# Exploring a nanobody interface with a DUF4248 protein

The target is a DUF4248 domain-containing protein from Bacteroidales, possibly just one domain of it: MKTETTATSVNPKEMPETANSTRIQTYSKSQLATLYLPHIQSASARRTLRSWIAQNTELQAALAQTGYSEKAILLTPAQVGLFFKFLGEP

The starting binder is a nanobody: EVQLVESGGGLVQAGGSLRLFCAASGFTFRSYNMAWLRQAPGKRREWVAYIGSDGYTLYADSVRDRFTISRDNAKNTVSLQMNSLKPEDTAIYFCAAAKPGRGFPLGHERASVHWGQGTQVTVSS

A model of the two together, with the target as the first chain:
Amino acid sequence: MKTETTATSVNPKEMPETANSTRIQTYSKSQLATLYLPHIQSASARRTLRSWIAQNTELQAALAQTGYSEKAILLTPAQVGLFFKFLGEP
Amino acid sequence: EVQLVESGGGLVQAGGSLRLFCAASGFTFRSYNMAWLRQAPGKRREWVAYIGSDGYTLYADSVRDRFTISRDNAKNTVSLQMNSLKPEDTAIYFCAAAKPGRGFPLGHERASVHWGQGTQVTVSS
């Protein structure tokens, strides 16, 4: 996929591939888990997301650079971007 | 070559029980996260149950307390015990496998998961 520079109001380097439902933005951990695991009880979805993180040492290392806390409620767009990069887009 | 083969489907009366099996080959089974999904006619595919390589399980709200997922790493199998079956459980049930450290790909990330051909479960009233 060729990178295309587009002037946008939100993220100027976001590449259009499919739907906008995968945009990098602030999410709570619960919201992020629901993106990956729709129609699953929120607590179970969050627990499963935690399990995937525990199995991904590259993601863990990258999140550590951002000051990521397992106890944080909100995720920054940078952190969300790392989840999409290392777990795959939801 | 990765293969997932489901079995154990069939016709059963409401309130009855059925046990599905998924035989896996072509990959290091004990390292993979496994799931059952289902699709009824005219409906979207939905989560049923998940079991991680670490043994963690989760269930869709609609099947919690009625279904139990398990895995046998010695036999490379995943099973789904389905109790108290309802007509709403009628669907084709699919076994799925994903590598550890990848998100389990419902929908959009289908290239990173392996799927079986499905087994029909029909629950009559």

The site combines helical target residues, including Ser44, Arg47, Thr48, Ser51, Trp52, Gln55 and Leu87, with loop residues such as Leu37, Pro38 and Ile40. The nanobody meets it with its three binding loops (CDR1, CDR2 and CDR3) and part of its framework. Numbering runs sequentially along each chain, without an antibody scheme.

All structures and outcomes here are a model's predictions, plausible but untested by experiment. Each candidate is compared with the parent sequence, meaning the best design so far, and its swaps carry forward only if it becomes the new parent.

## G101Y and E109R

In CDR3, Gly101 hydrogen-bonds through its backbone to the target's Gln55 and Asn56, while Glu109 has no steady partner. Predicted binding is weaker with this pair of swaps. The model cannot place the candidate reliably. Tyrosine may crowd a turn suited to glycine, though either swap could be responsible.

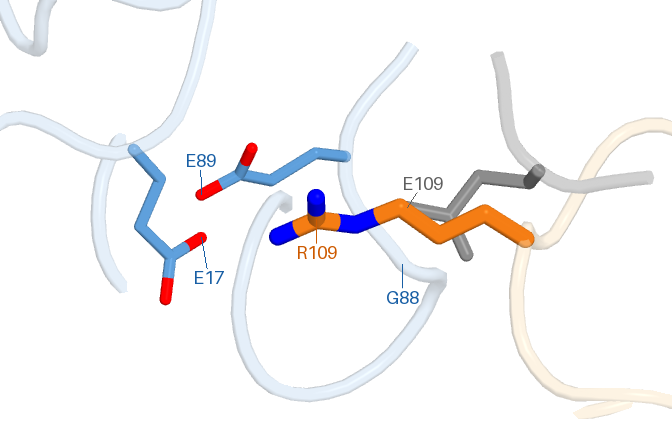
E109R overlaid on the parent's pose, with the old side chain in gray, the new one in orange, and target Glu17, Gly88 and Glu89 in blue. In every panel, a dashed line is a polar contact in that particular model; the text follows the consensus of the predictions, so the two can differ.

## Y56H and F104V

The binder's Tyr56, in CDR2, rests against target Arg47 and Thr48, and Phe104, in CDR3, grazes target Tyr36 and Trp52. Predicted binding is essentially unchanged, so the parent stays.

In a shifted pose, His56 hydrogen-bonds to Thr48 and Val104 meets Trp52. Position 56 no longer touches Arg47, however, and binder Tyr50 leaves Thr48, so gains and losses may cancel.

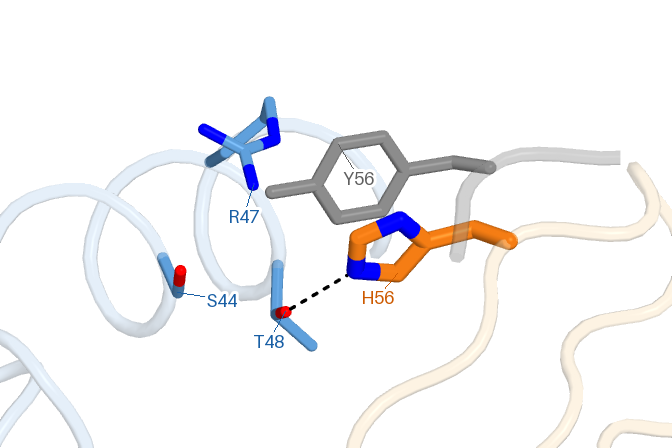
Y56H beside target Ser44, Arg47 and Thr48.

## N33W

Asn33, in CDR1, makes a hydrogen bond to the target's Gln55. Tryptophan here is predicted to impair binding. No dependable pose emerges, perhaps because the large ring cannot reproduce a small amide's bond in the same space.

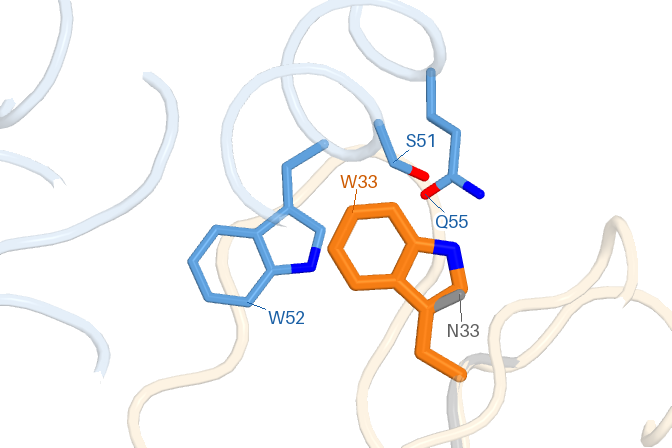
N33W overlaid on the parent's pose, near target Ser51, Trp52 and Gln55.

## Y50W and D54E

Both swaps fall in CDR2, where Tyr50 touches target Thr48 and hydrogen-bonds to target Trp52, and Asp54 brushes target Ser51. Predicted binding is reduced, and the binder's placement becomes uncertain. Each swap keeps the side chain's class but enlarges it, which may disturb a close fit.

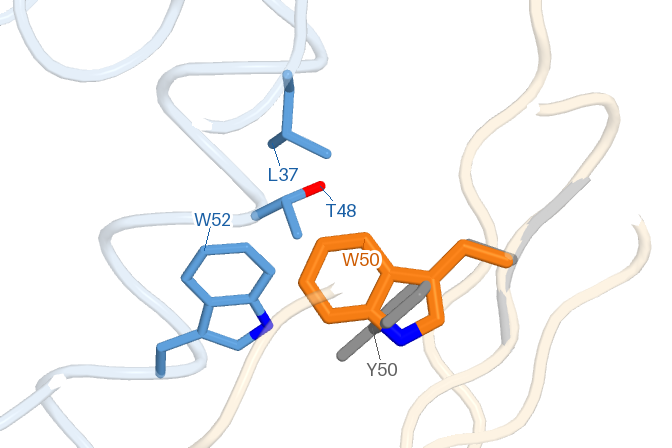
Y50W overlaid on the parent's pose, near target Leu37, Thr48 and Trp52.

## Y56L

Leucine replaces the binder's Tyr56, whose ring lies against target Arg47 and Thr48. Predicted binding is much stronger, and this candidate becomes the parent sequence.

Leu56 touches the same residues. It may fit their nonpolar portions more comfortably, but the contacts alone do not explain so large a gain.

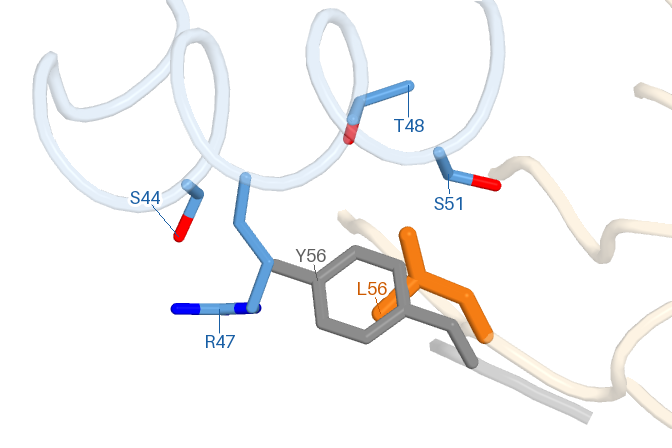
Y56L among target Ser44, Arg47, Thr48 and Ser51.

## P105M

Pro105, in CDR3, sits against the target's Gly88. Swapping it for methionine is predicted to be very damaging.

Met105 reaches further, touching target Tyr36, Gly88, Glu89 and Pro90. In this parent, the added contacts may not repay the loss of proline's rigidity.

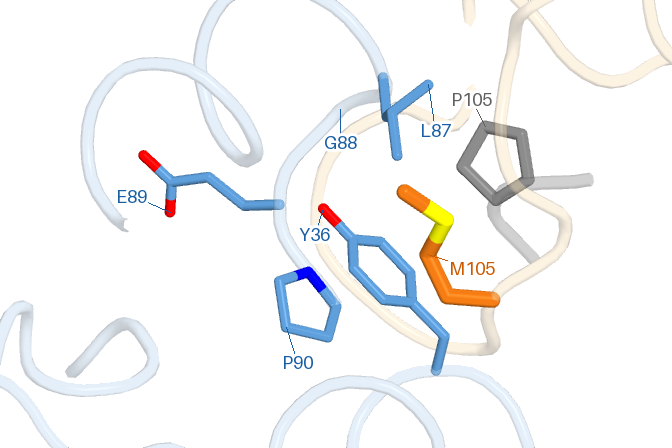
P105M with target Tyr36, Leu87, Gly88, Glu89 and Pro90.

## L56Y and P105M

This candidate returns binder Leu56, next to target Arg47 and Thr48, to tyrosine, and replaces binder Pro105, next to target Gly88. Predicted binding is far weaker, with no trustworthy pose. That is consistent with the separate comparisons so far, which favor leucine and proline.

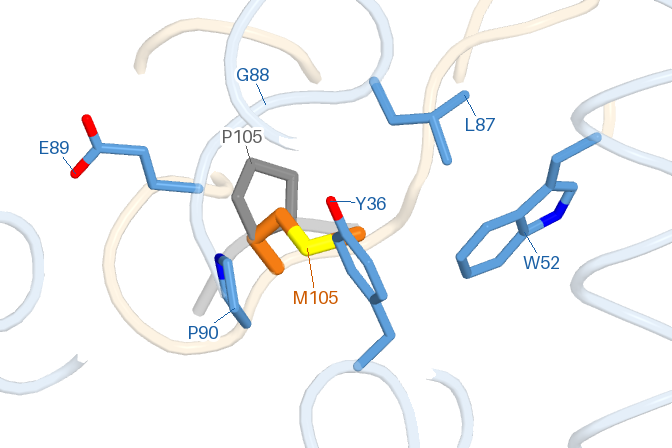
P105M near target Tyr36, Trp52 and Leu87 through Pro90.

## L56V, G103P and G107N

Binder Leu56 contacts target Arg47 and Thr48. In CDR3, Gly103 shares a backbone hydrogen bond with target Leu87, and Gly107 skims target Pro90. Together, the swaps are predicted to impair binding severely.

The model finds no convincing arrangement. Proline restricts the backbone and lacks an amide hydrogen, so it could disrupt the Leu87 bond, but its effect is not isolated.

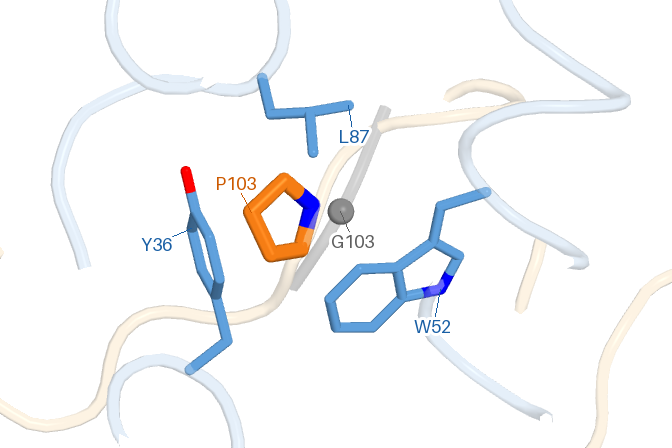
G103P near target Tyr36, Trp52 and Leu87.

## L56Y, P105M and S112Y

Binder Leu56 again starts against target Arg47 and Thr48, and Pro105 against target Gly88, while Ser112 in CDR3 has no lasting contact. The combination is predicted to improve binding and becomes the parent sequence.

The pose shifts. Tyr56 touches Arg47 and hydrogen-bonds to target Ser44, and Met105 meets target Pro38. Binder Asp54 gains a salt bridge to Arg47 and binder Leu106 reaches target Leu37, while framework Trp47 lets go of target Tyr36, Leu37 and Pro38.

Only S112Y separates this candidate from the unfavorable L56Y and P105M pair, so it makes the difference in this background. Tyr112 has no steady target contact either, suggesting an indirect effect, perhaps on the shape of CDR3.

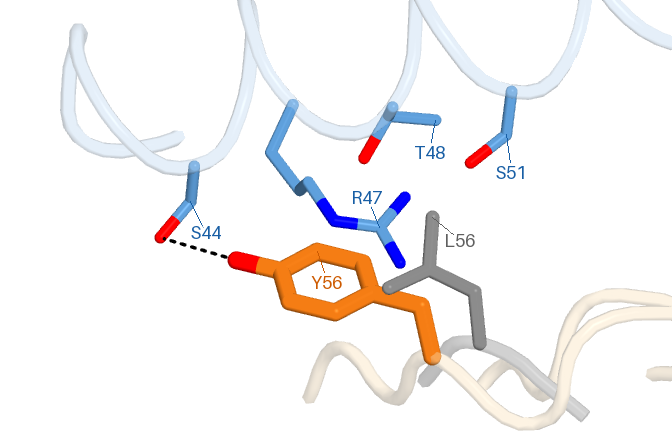
L56Y beside target Ser44, Arg47, Thr48 and Ser51.

## G101L

The backbone of binder Gly101 bonds to target Gln55 and Asn56. With leucine here, predicted binding is sharply reduced and the complex is poorly defined. As with tyrosine earlier, the loop may lack room for a side chain or need glycine's unusual backbone freedom.

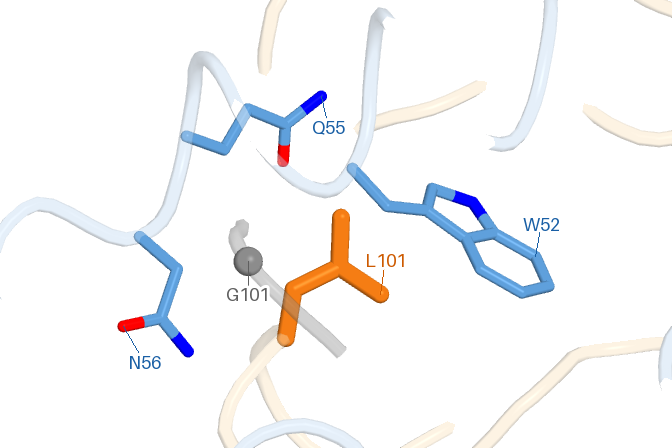
G101L near target Trp52, Gln55 and Asn56.

## L58F, R102Y and G103M

Leu58, in CDR2, leans on target Thr48, while Arg102 and Gly103, in CDR3, both hydrogen-bond to the backbone of target Leu87. These swaps are predicted to be highly damaging. Without a reliable pose the cause is unclear, though crowding at Thr48 and disruption at Leu87 are both plausible.

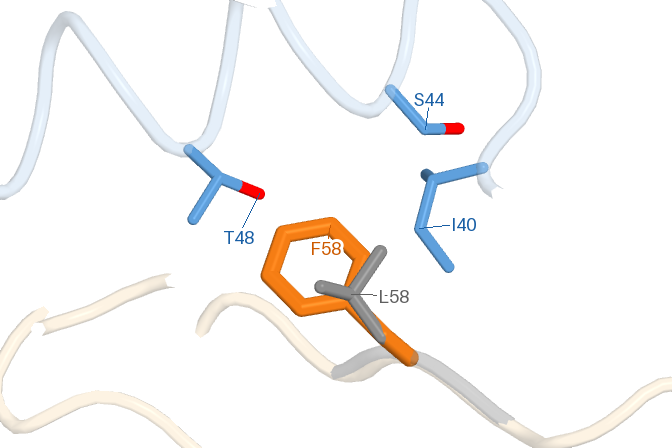
L58F overlaid on the parent's pose, near target Ile40, Ser44 and Thr48.

## L58S

Here binder Leu58, the neighbor of target Thr48, changes alone. Predicted binding is much weaker, and the model cannot settle on a placement. Small, polar serine probably fails to supply the nonpolar surface that leucine offers.

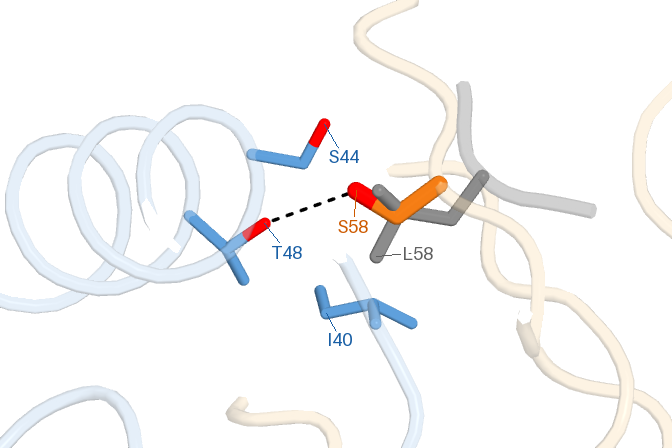
L58S with target Ile40, Ser44 and Thr48.

## Y56L, L58I and M105A

In the parent, Tyr56 engages target Ser44 and Arg47, Leu58 touches target Thr48, and Met105 touches target Pro38. Changing all three is predicted to impair binding greatly.

The resulting pose is uncertain. Alanine may fall short of Pro38, or isoleucine's branching may fit poorly. The earlier benefit of Leu56 evidently does not guarantee a gain in a new combination.

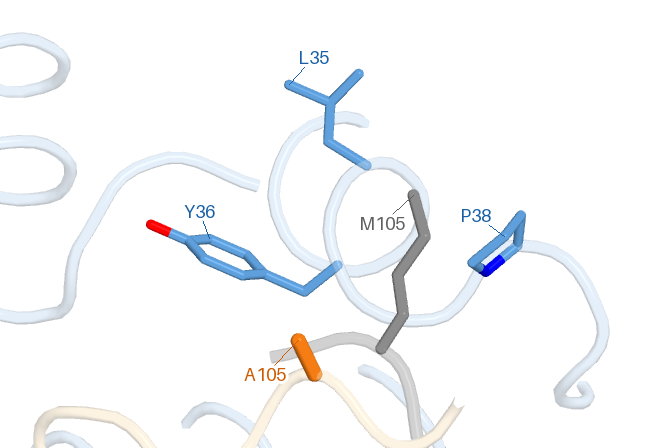
M105A overlaid on the parent's pose, near target Leu35, Tyr36 and Pro38.

## D54W and M105F

Binder Asp54 forms a salt bridge with target Arg47 and a hydrogen bond with target Ser51, and binder Met105 lies against target Pro38. With aromatic rings at both positions, predicted binding is greatly reduced.

No clear binding mode appears. Tryptophan has no negative charge to pair with Arg47, a likely cost, although Phe105 may contribute too.

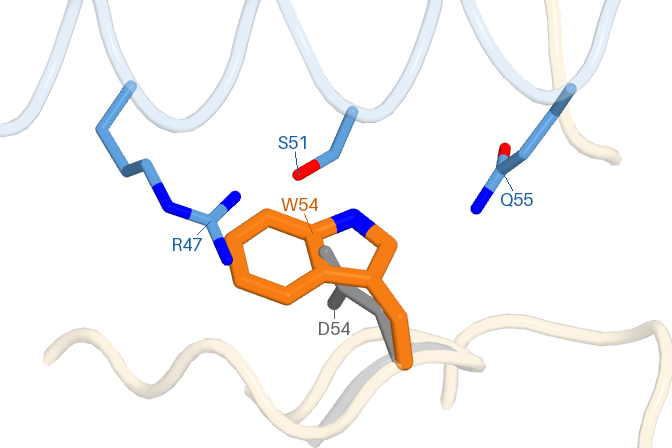
D54W overlaid on the parent's pose, near target Arg47, Ser51 and Gln55.

## L106Y

Leu106, in CDR3, makes a hydrophobic contact with the target's Leu37. Tyrosine is predicted to be strongly damaging, leaving the binder without a dependable placement. Its longer, polar-tipped side chain may not fit where leucine does.

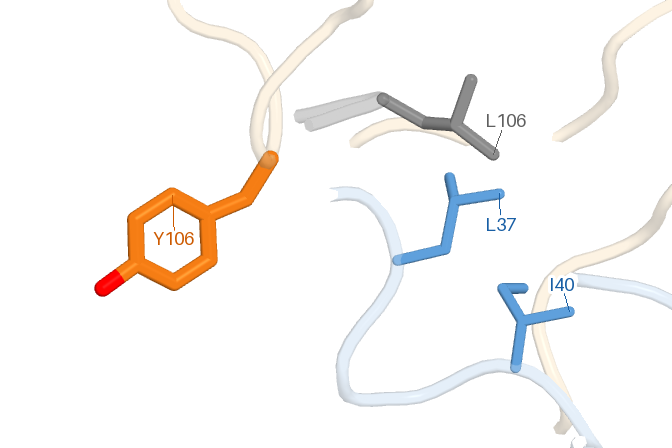
L106Y overlaid on the parent's pose, near target Leu37 and Ile40.

## Y56A and F104N

Binder Tyr56 bonds to target Ser44 and rests on target Arg47, while binder Phe104 sits against target Trp52. Predicted binding is far weaker after these swaps. The model offers no firm pose, but removing both rings probably sacrifices too much packing surface.

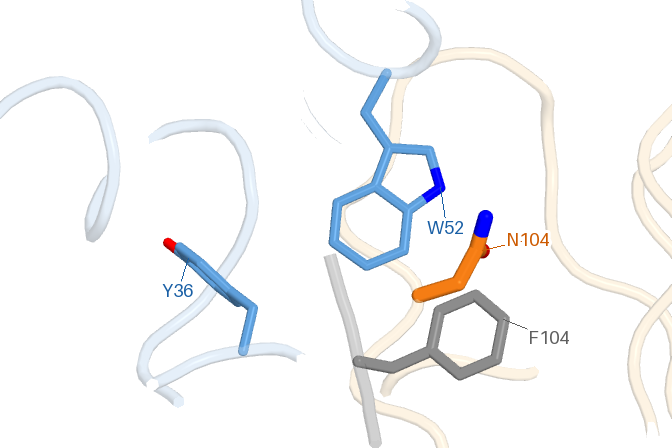
F104N beside target Tyr36 and Trp52.

## Y56W and H108K

Tryptophan replaces binder Tyr56, the partner of target Ser44 and Arg47, and lysine replaces His108, a CDR3 residue with no consistent contact. The pair is predicted to be advantageous and gives the new parent sequence.

Trp56 spreads across Ser44, Arg47 and target Thr48, hydrogen-bonding to the last. Lys108 finds no steady partner. The broader ring is a tempting explanation, but neither swap is tested alone.

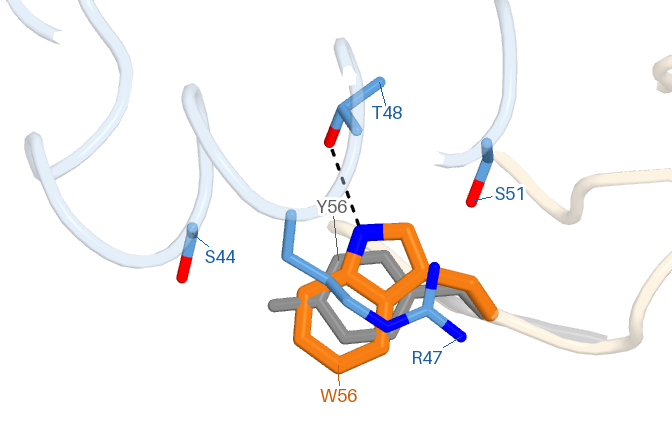
Y56W against target Ser44, Arg47, Thr48 and Ser51.

## F104L and M105I

Binder Phe104 contacts target Trp52. Its neighbor Met105 touches target Pro38 and shares a backbone hydrogen bond with target Tyr36. These swaps are predicted to impair binding, so the parent stays.

Leu104 still meets Trp52, and binder Tyr50 regains target Thr48. Ile105 touches Tyr36 and target Pro90 but loses both the backbone bond and Pro38. Branching near the backbone may reposition the loop, though losing the Phe104 ring could also matter.

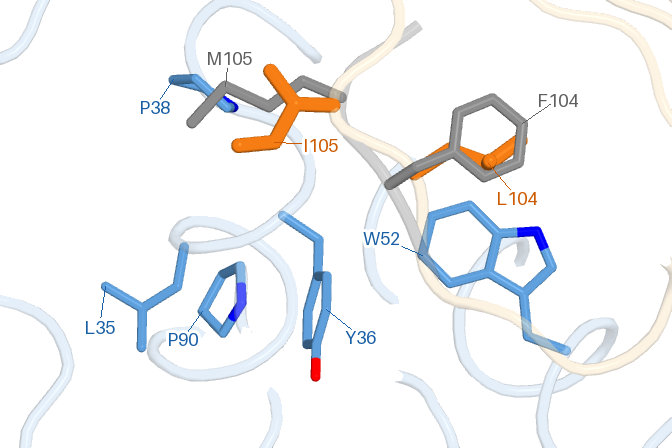
M105I and F104L with target Leu35, Tyr36, Pro38, Trp52 and Pro90.

## The final sequence

The best design overall is the Y56W and H108K candidate: EVQLVESGGGLVQAGGSLRLFCAASGFTFRSYNMAWLRQAPGKRREWVAYIGSDGWTLYADSVRDRFTISRDNAKNTVSLQMNSLKPEDTAIYFCAAAKPGRGFMLGKERAYVHWGQGTQVTVSS

It differs from the start by Y56W, P105M, H108K and S112Y. Its predicted binding is much stronger, and its interface is modelled with confidence.

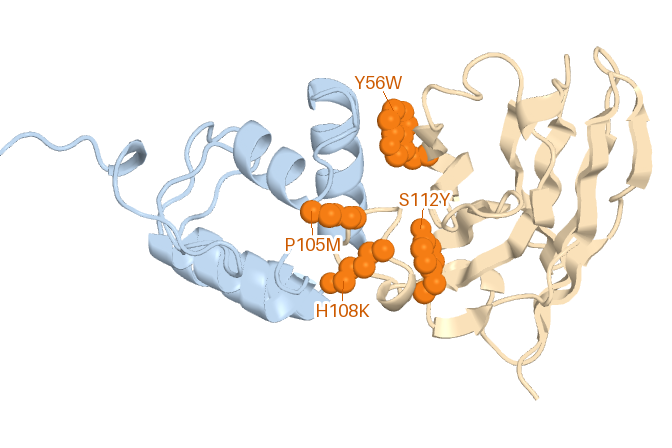
The final complex, with the target in pale blue, the binder in pale orange, and side chains that differ from the start as orange spheres.

## What this target wants

Along the target's Ser44 to Gln55 stretch, the predictions favor packing surrounded by polar partners. Binder position 56 suits a sizable, largely nonpolar side chain: tryptophan in the final design, leucine in an earlier setting. Leu58 covers target Thr48, acidic Asp54 pairs with target Arg47, and Tyr50 and Asn33 hydrogen-bond to target Trp52 and Gln55, respectively.

In CDR3, they favor keeping Gly101 and Gly103, whose backbones bond to target Gln55, Asn56 and Leu87. Hydrophobic residues follow, with Phe104 against target Trp52, Met105 against target Pro38, and Leu106 against target Leu37 and Ile40. Met105 is favored only in candidates that also carry Tyr112.

The predictions argue against bulk at binder positions 33 and 101, serine at 58 and tyrosine at 106. They also caution against choosing a swap simply because it touches more of the target, since its value can depend on the rest of the binder.